Target, probable serine/threonine-protein kinase At5g41260 from Rosaceae (possibly a single domain): MWTDQMQETLDSKKKGDSAFKHKDFRTTIECYSQFIDVGTMVSPTIFARRGLSYLMNGMPQEALNDATQAQVISPTWHIASYLQAAALSALGNGQ

Starting design, a 63-residue minibinder: SEEEEEDEVFRRVRRALSKLGLPSPEGIRLFVSFLRALISEGVISLEEARDIAESLEEAAARQ

The predicted pose of the binder on its target:
Amino acid sequence: MWTDQMQETLDSKKKGDSAFKHKDFRTTIECYSQFIDVGTMVSPTIFARRGLSYLMNGMPQEALNDATQAQVISPTWHIASYLQAAALSALGNGQ
Amino acid sequence: SEEEEEDEVFRRVRRALSKLGLPSPEGIRLFVSFLRALISEGVISLEEARDIAESLEEAAARQ
């Protein structure tokens, strides 16, 4: 049912937001990934926050992938370009 | 002021990244530019940005 799936999706986002505020970037990534996997209307801001969390967790390739996803959703949103640049720099310096 | 608080956060981030030896002076500028854009667009709060700085400082202290 739409309602059950929507509630689980919203719970995952809320858990991710809480983990982000508590600097638990591993949990943030897990919760946002679950939200993204089952969500049907995903804001580009979630990819920016997960991308930042990937960078903080030493995972620049995954951050770069999120920059790409943010650009697909919002082609003119400059945040994706900043994330892309930061991720590429981290990859170029020996990841 | 908020502007002064933001500047202090960015100074802390730059210092921590320099201690970690990553990524390069250009890479440090790019990461700070990313954080600045996130704050400017409201994607993260200033408090969240302080938390990022703290995490980087803790990582720098562990090396």
């Amino acid at each position: 049912m739409w309602t059950d799936q929507m509630q689980e999706t919203l719970d995952s986002k809320k858990k991710g937001d809480s983990a982000f505020k508590h600097k638990d970037f591993r949990t943030t990534i897990e919760c946002y990934s679950q939200f993204i996997d089952v969500g049907t209307m995903v804001s580009p801001t979630i990819f920016a926050r997960r991308g930042l969390s990937y960078l903080m967790n030493g995972m620049p390739q995954e951050a770069l992938n999120d920059a790409t996803q943010a650009q697909v959703i919002s082609p003119t949103w400059h945040i994706a370009s900043y994330l892309q640049a930061a991720a590429l720099s981290a990859l170029g310096n020996g990841q | 002021s908020e502007e002064e608080e933001e500047d202090e956060v960015f100074r802390r981030v730059r210092r921590a990244l320099s201690k970690l030896g990553l990524p390069s002076p250009e890479g440090i500028r790019l990461f700070v530019s990313f954080l600045r854009a996130l704050i400017s667009e409201g994607v993260i709060s200033l408090e969240e940005a302080r938390d990022i700085a703290e995490s980087l400082e803790e990582a720098a202290a562990r090396q």

The site was mostly helical. Binder helix 2 lay across a hydrophobic patch formed by target Leu52, Leu55, Ile79, Tyr82 and Leu83, while helix 3 met target Phe20, Phe25 and Met56 and the positively charged Lys23 and Arg49. All structures and binding effects described here were computed, not measured. Each mutant was made from, and compared with, the best binder so far, called the reference.

## Mutant 1: Phe31Leu and Glu54Lys

Binder Phe31 had rested on target Leu52 and Leu55, and Glu54 had formed a salt bridge with target Lys23. Mutating both brought a large predicted loss. Leu31 met target Met56 instead, and Lys54 only grazed the lysine. Reduced packing and charge reversal were both plausible causes.

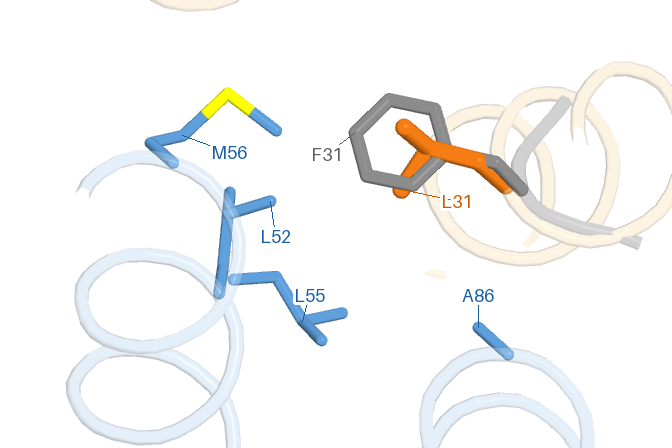
Phe31Leu beside target Leu52, Leu55 and Met56, with the old side chain gray, the new one orange and target residues blue. These views use one predicted model apiece and draw its polar contacts as dashes; some don't hold up in repeat predictions, and the text doesn't count them.

## Mutant 2: Asp7Glu and Pro23Leu

Binder Asp7, in helix 1, had no steady partner, while the loop residue Pro23 touched target Asn93. Predicted binding was essentially unchanged. Glu7 stayed out of the interface and Leu23 met target Ala90, apparently an even trade. The starting design remained the reference.

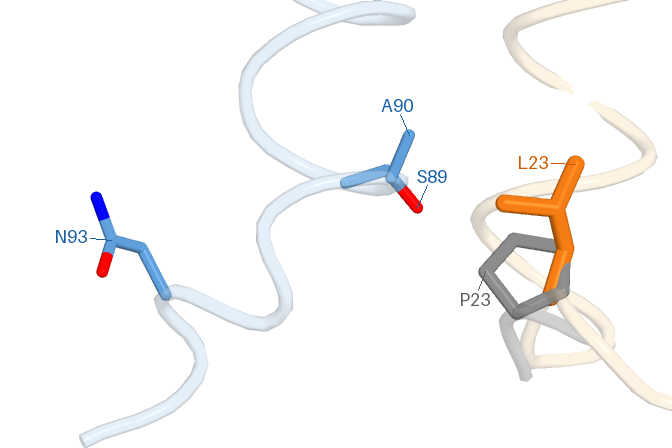
Pro23Leu near target Ser89, Ala90 and Asn93.

## Mutant 3: Pro23Val and Leu38Met

Binder Pro23 had touched target Asn93, and Leu38, in helix 2, had sat against target Leu52 and Ile79. The pair gave a predicted gain and became the reference. Val23 met target Ala90. Met38 kept both of leucine's partners and added target Ala48 and Arg49, suggesting that a longer, flexible side chain filled this space better, although neither mutation was tested alone.

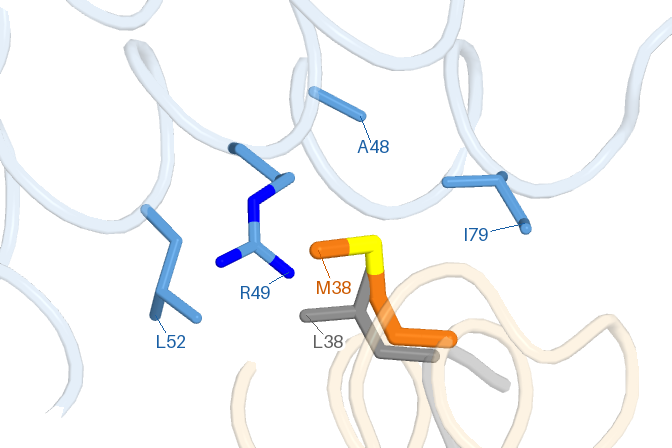
Leu38Met among target Ala48, Arg49, Leu52 and Ile79.

## Mutant 4: Met38Gln and Glu48Arg

Binder Met38 had lain among target Ala48, Arg49, Leu52 and Ile79. Glu48, in helix 3, had touched target Phe20 and formed a salt bridge with Arg49. The predicted loss was large, and the binder could not be placed reliably. Burying a polar amide and bringing two arginines together could each have been costly.

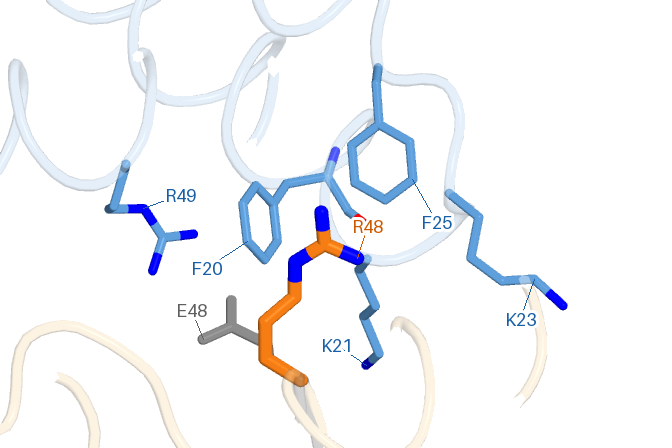
Glu48Arg laid onto the reference pose, near target Phe20 and Arg49.

## Mutant 5: Phe34Leu and Glu41Asp

In binder helix 2, Phe34 had spanned target Leu52, Leu55, Ile79, Tyr82 and Leu83, and Glu41 had touched target Ile79. The prediction hardly moved, so neither mutation was kept. Leu34 retained only target Tyr82 and Leu83, while Asp41 added a hydrogen bond to target Trp77. Despite its broad reach, the aromatic ring seemed dispensable.

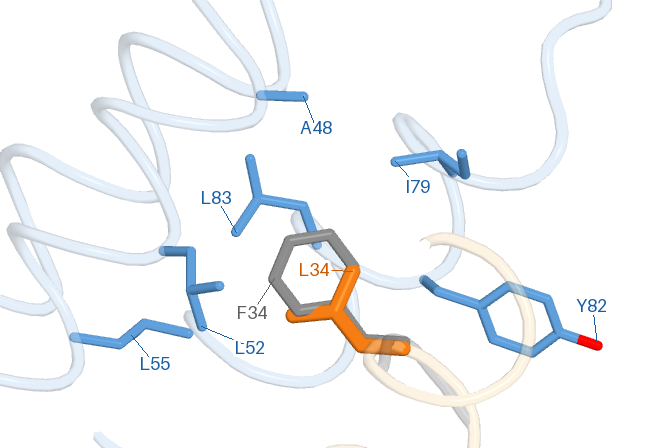
Phe34Leu with target Leu52, Leu55, Ile79, Tyr82 and Leu83.

## Mutant 6: Met38Gln and Glu48Asn

Neutral amides replaced binder Met38, beside target Leu52 and Ile79, and binder Glu48, the partner of target Arg49. A large predicted loss followed, again without a dependable model of the complex. Charge reversal was therefore not needed for such a loss; a polar group in the hydrophobic patch, a missing salt bridge, or both probably sufficed.

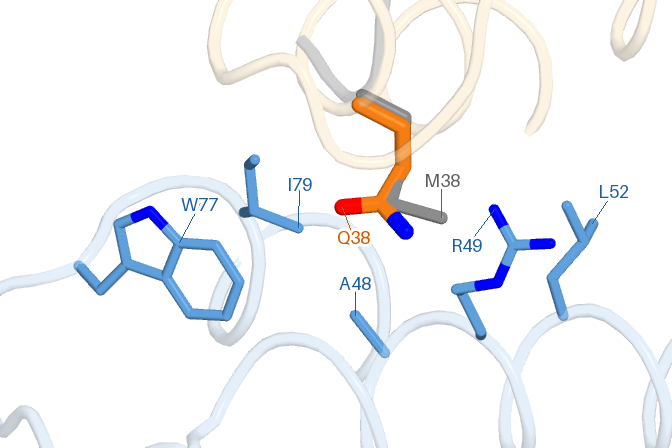
Met38Gln laid onto the reference pose, near target Ala48, Leu52 and Ile79.

## Mutant 7: Phe31Tyr and Leu56Tyr

Binder Phe31 had covered target Leu52 and Leu55, and Leu56 had leaned on target Met56. The two tyrosines produced a predicted loss. Tyr31 exchanged target Leu52 for Ala86, while Tyr56 stayed on the methionine. Hydroxyl groups may have suited this nonpolar surface poorly, but the contacts gave no clear explanation.

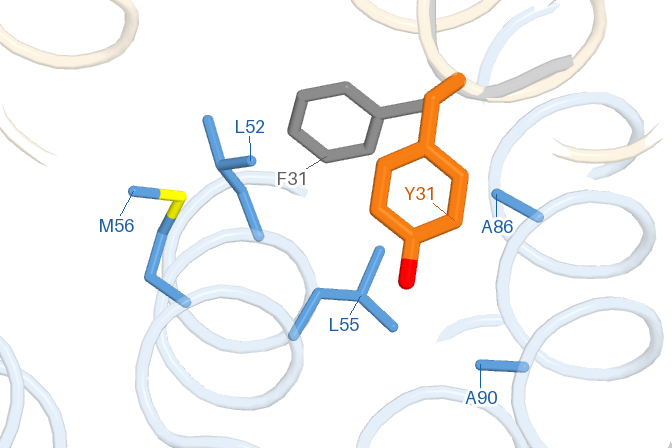
Phe31Tyr beside target Leu52, Leu55 and Ala86.

## Mutant 8: Phe34Trp and Ile52Val

Binder Phe34 had occupied the middle of the hydrophobic patch, and Ile52, in helix 3, had touched target Phe25, Leu52 and Met56. The result was a large predicted loss. Trp34 kept its predecessor's partners and hydrogen-bonded to the backbone of target Ile79, but binder Ser33, Met38 and Val43 each lost packing. Val52 reached only target Met56. The bulky indole may have displaced its neighbours.

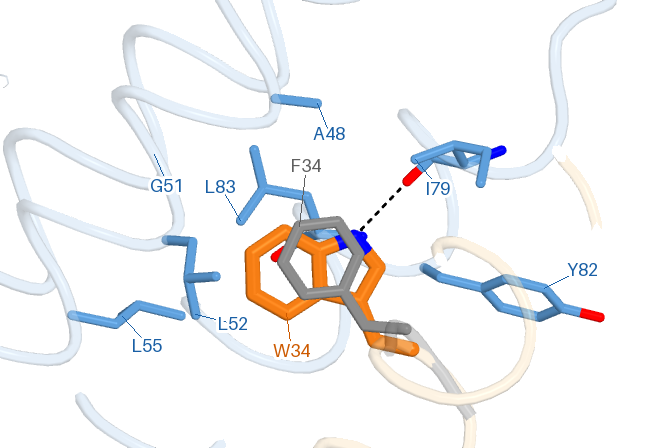
Phe34Trp among target Leu52, Ile79, Tyr82 and Leu83.

## Mutant 9: Val23Ile and Ser33Gln

Binder Val23 had touched target Ala90, and Ser33 had touched target Tyr82. Neither a gain nor a loss was predicted, and the reference stood. Both larger side chains kept the same partners, so the added atoms apparently found little to do.

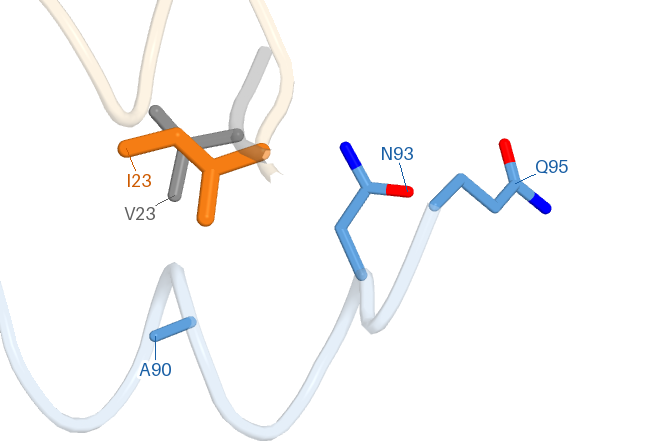
Val23Ile near target Ala90, Asn93 and Gln95.

## Mutant 10: Met38Leu and Glu48Leu

Leucines replaced binder Met38, which had reached target Ala48, Arg49, Leu52 and Ile79, and binder Glu48, which had paired with target Arg49. This led to a predicted loss. Leu38 held only target Ile79, and Leu48 lay against target Phe20 and Lys23. Those nonpolar contacts probably could not make up for the lost reach and salt bridge.

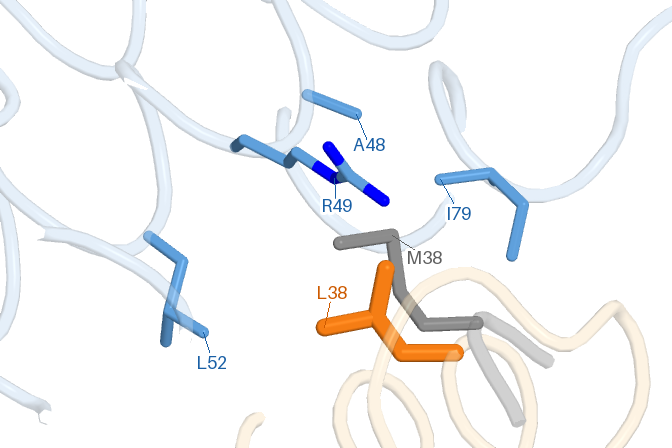
Met38Leu among target Ala48, Arg49, Leu52 and Ile79.

## Mutant 11: Glu48Asp and Ile52Thr

Binder Glu48 had bridged to target Arg49, and Ile52 had covered target Phe25, Leu52 and Met56. A loss was predicted. Asp48 paired with target Lys21 instead, and Thr52 kept only target Met56. The shorter acid may have been unable to reach the arginine, a reminder that conserving a charge need not conserve its partner.

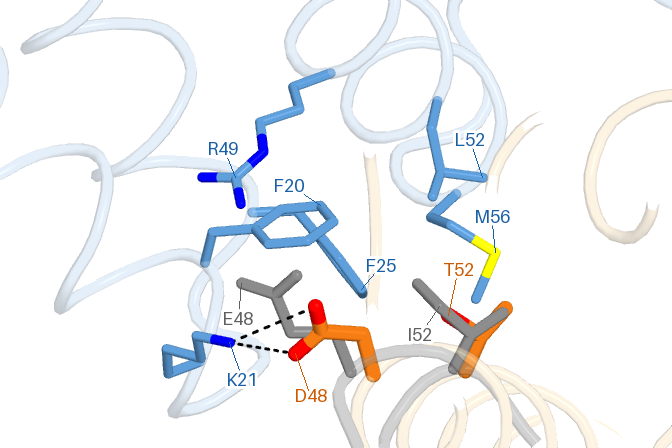
Ile52Thr and Glu48Asp with target Lys21, Phe25, Arg49 and Met56.

## Mutant 12: Leu30Phe and Glu48Lys

Binder Leu30 had rested on target Ala85, and Glu48 had engaged target Phe20 and Arg49. This mutant showed a large predicted loss. Phe30 added target Ala86 and Lys48 hydrogen-bonded to the backbone of target Phe20, but the salt bridge was gone. A positive charge near the target's arginine and lysines was the likelier cause.

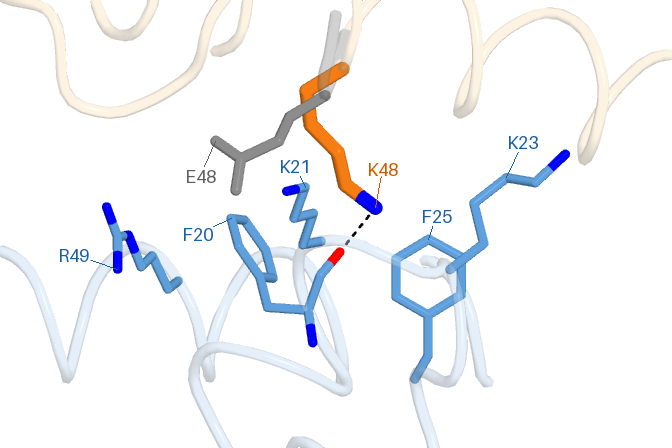
Glu48Lys near target Phe20, Lys21, Lys23 and Arg49.

## Mutant 13: Val43Gly and Glu54Gln

Binder Val43, in the loop after helix 2, had nestled against target Thr45, Arg49 and Trp77, and Glu54 had paired with target Lys23. Together the mutations caused a large predicted loss. Gly43 retained only a backbone hydrogen bond to target Arg49, and Gln54 made a hydrogen bond in place of the salt bridge. Besides removing packing, glycine may have loosened the loop, since binder Met38 and Ile44 both left target Leu52.

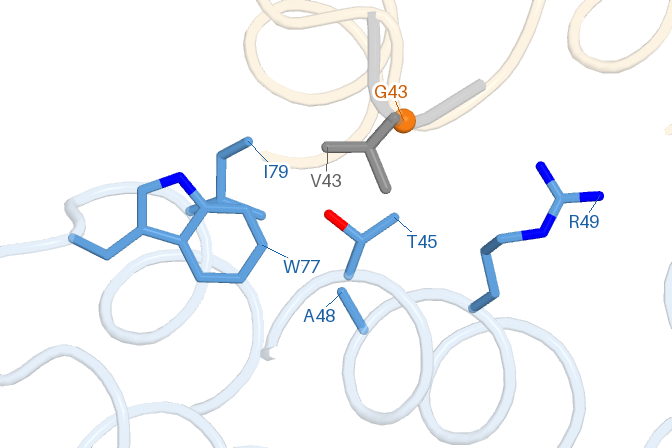
Val43Gly beside target Thr45, Arg49 and Trp77.

## Mutant 14: Phe31Gly and Met38Leu

Binder Phe31 and Met38 had both touched target Leu52, along with neighbouring parts of the patch. Their replacement gave a predicted loss. Gly31 merely brushed target Ala86, and Leu38 again held only target Ile79. Poorer coverage of the hydrophobic surface was the likely reason, and glycine may also have weakened helix 2.

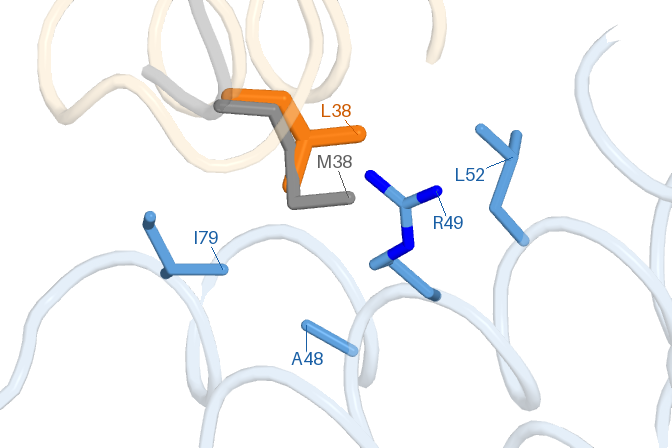
Met38Leu with target Ala48, Arg49, Leu52 and Ile79.

## Mutant 15: Phe34Gln and Glu47Asp

Binder Phe34 had stretched from target Leu52 to Tyr82 and Leu83, whereas Glu47 had scarcely reached target Lys21. There was a large predicted loss, and no trustworthy bound arrangement emerged. Since leucine had been tolerated at position 34, glutamine's polarity seemed a better explanation than the missing ring.

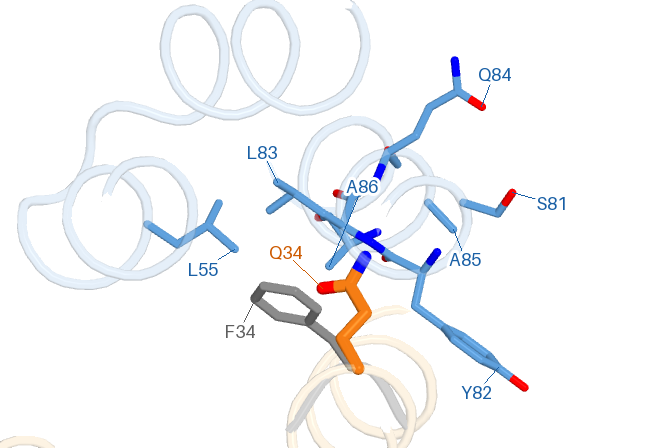
Phe34Gln laid onto the reference pose, near target Leu55, Tyr82 and Leu83.

## Mutant 16: Phe34Leu and Asp51Ala

Binder Phe34 had spanned the hydrophobic patch, and Asp51, in helix 3, had lain against target Lys23. A predicted gain made this mutant the new reference. Leu34 touched target Tyr82 and Leu83, Ala51 only skimmed the target, and binder Glu48 picked up target Lys21. Phe34Leu had been neutral alongside Glu41Asp, which hinted at a role for Asp51Ala without isolating it. Alanine favors helices, but the contacts did not explain the gain.

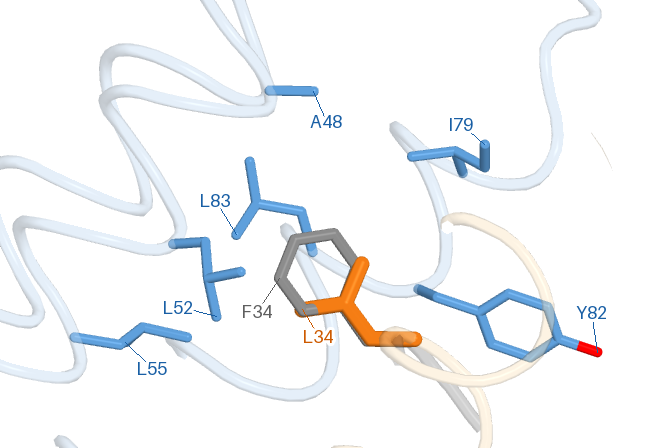
Phe34Leu among target Leu52, Leu55, Tyr82 and Leu83.

## Mutant 17: Phe31Gln and Glu48Ile

Binder Phe31 had sat on target Leu52 and Leu55, and Glu48 had engaged target Phe20, Lys21 and Arg49. The predicted loss was large. Gln31 made only glancing contact with target Ala86, while Ile48 settled on target Phe20 and Phe25. Each mutation probably mismatched its surroundings, one giving up hydrophobic packing and the other a salt bridge.

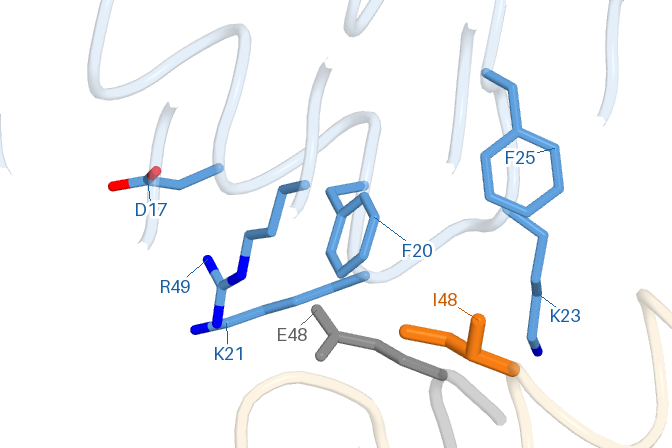
Glu48Ile near target Phe20, Phe25 and Arg49.

## Mutant 18: Glu47Ser and Ile52Ala

Binder Glu47 had grazed target Lys21, and Ile52 had touched target Phe20, Phe25, Leu52 and Met56. Predicted binding stayed about level, and the reference was retained. Ser47 remained peripheral and Ala52 kept only target Met56. New contacts from binder Phe31 to target Met56 and from binder Glu41 to target His78 may have compensated. This tolerance argued against blaming the losses in mutants 8 and 11 simply on a smaller residue 52.

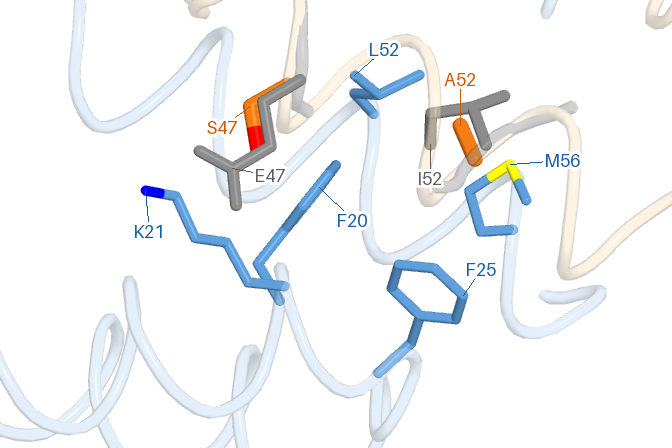
Ile52Ala and Glu47Ser with target Phe20, Lys21, Phe25, Leu52 and Met56.

## The final design

Mutant 16 was the best overall, carrying Pro23Val, Phe34Leu, Leu38Met and Asp51Ala. It showed a predicted gain over the start, with a confidently modelled interface.

Final sequence: SEEEEEDEVFRRVRRALSKLGLVSPEGIRLFVSLLRAMISEGVISLEEARAIAESLEEAAARQ

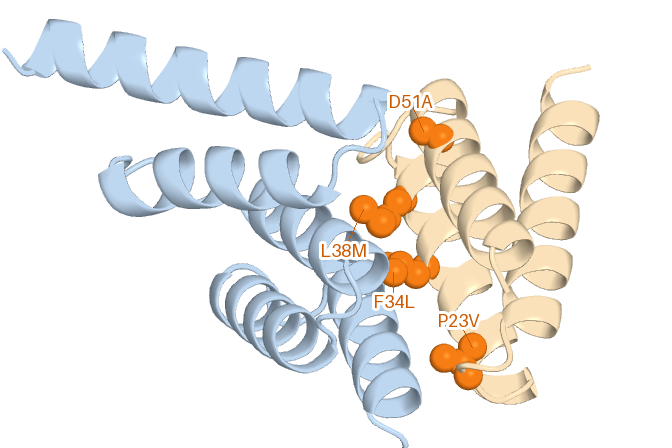
The final complex, with the target pale blue, the binder pale orange and the side chains that differ from the start as orange spheres.

## What this target wants

The predictions favored a nonpolar face on binder helix 2 against target Leu52, Leu55, Ile79, Tyr82 and Leu83: phenylalanine at 31, leucine or phenylalanine at 34, and methionine at 38. They also favored valine at 43 against target Thr45 and Trp77, glutamate at 48 for target Arg49, and glutamate at 54 for target Lys23. Binder positions 23, 33, 47 and 51 were more forgiving, and 52 accepted alanine.

Because mutations came in pairs, these preferences remain inferences. The changes to avoid, as predicted, were glutamine or glycine on the hydrophobic face, tryptophan at 34, glycine at 43, and positive charges facing the target's basic residues. Every mutant that replaced binder Glu48, even with aspartate, showed a predicted loss.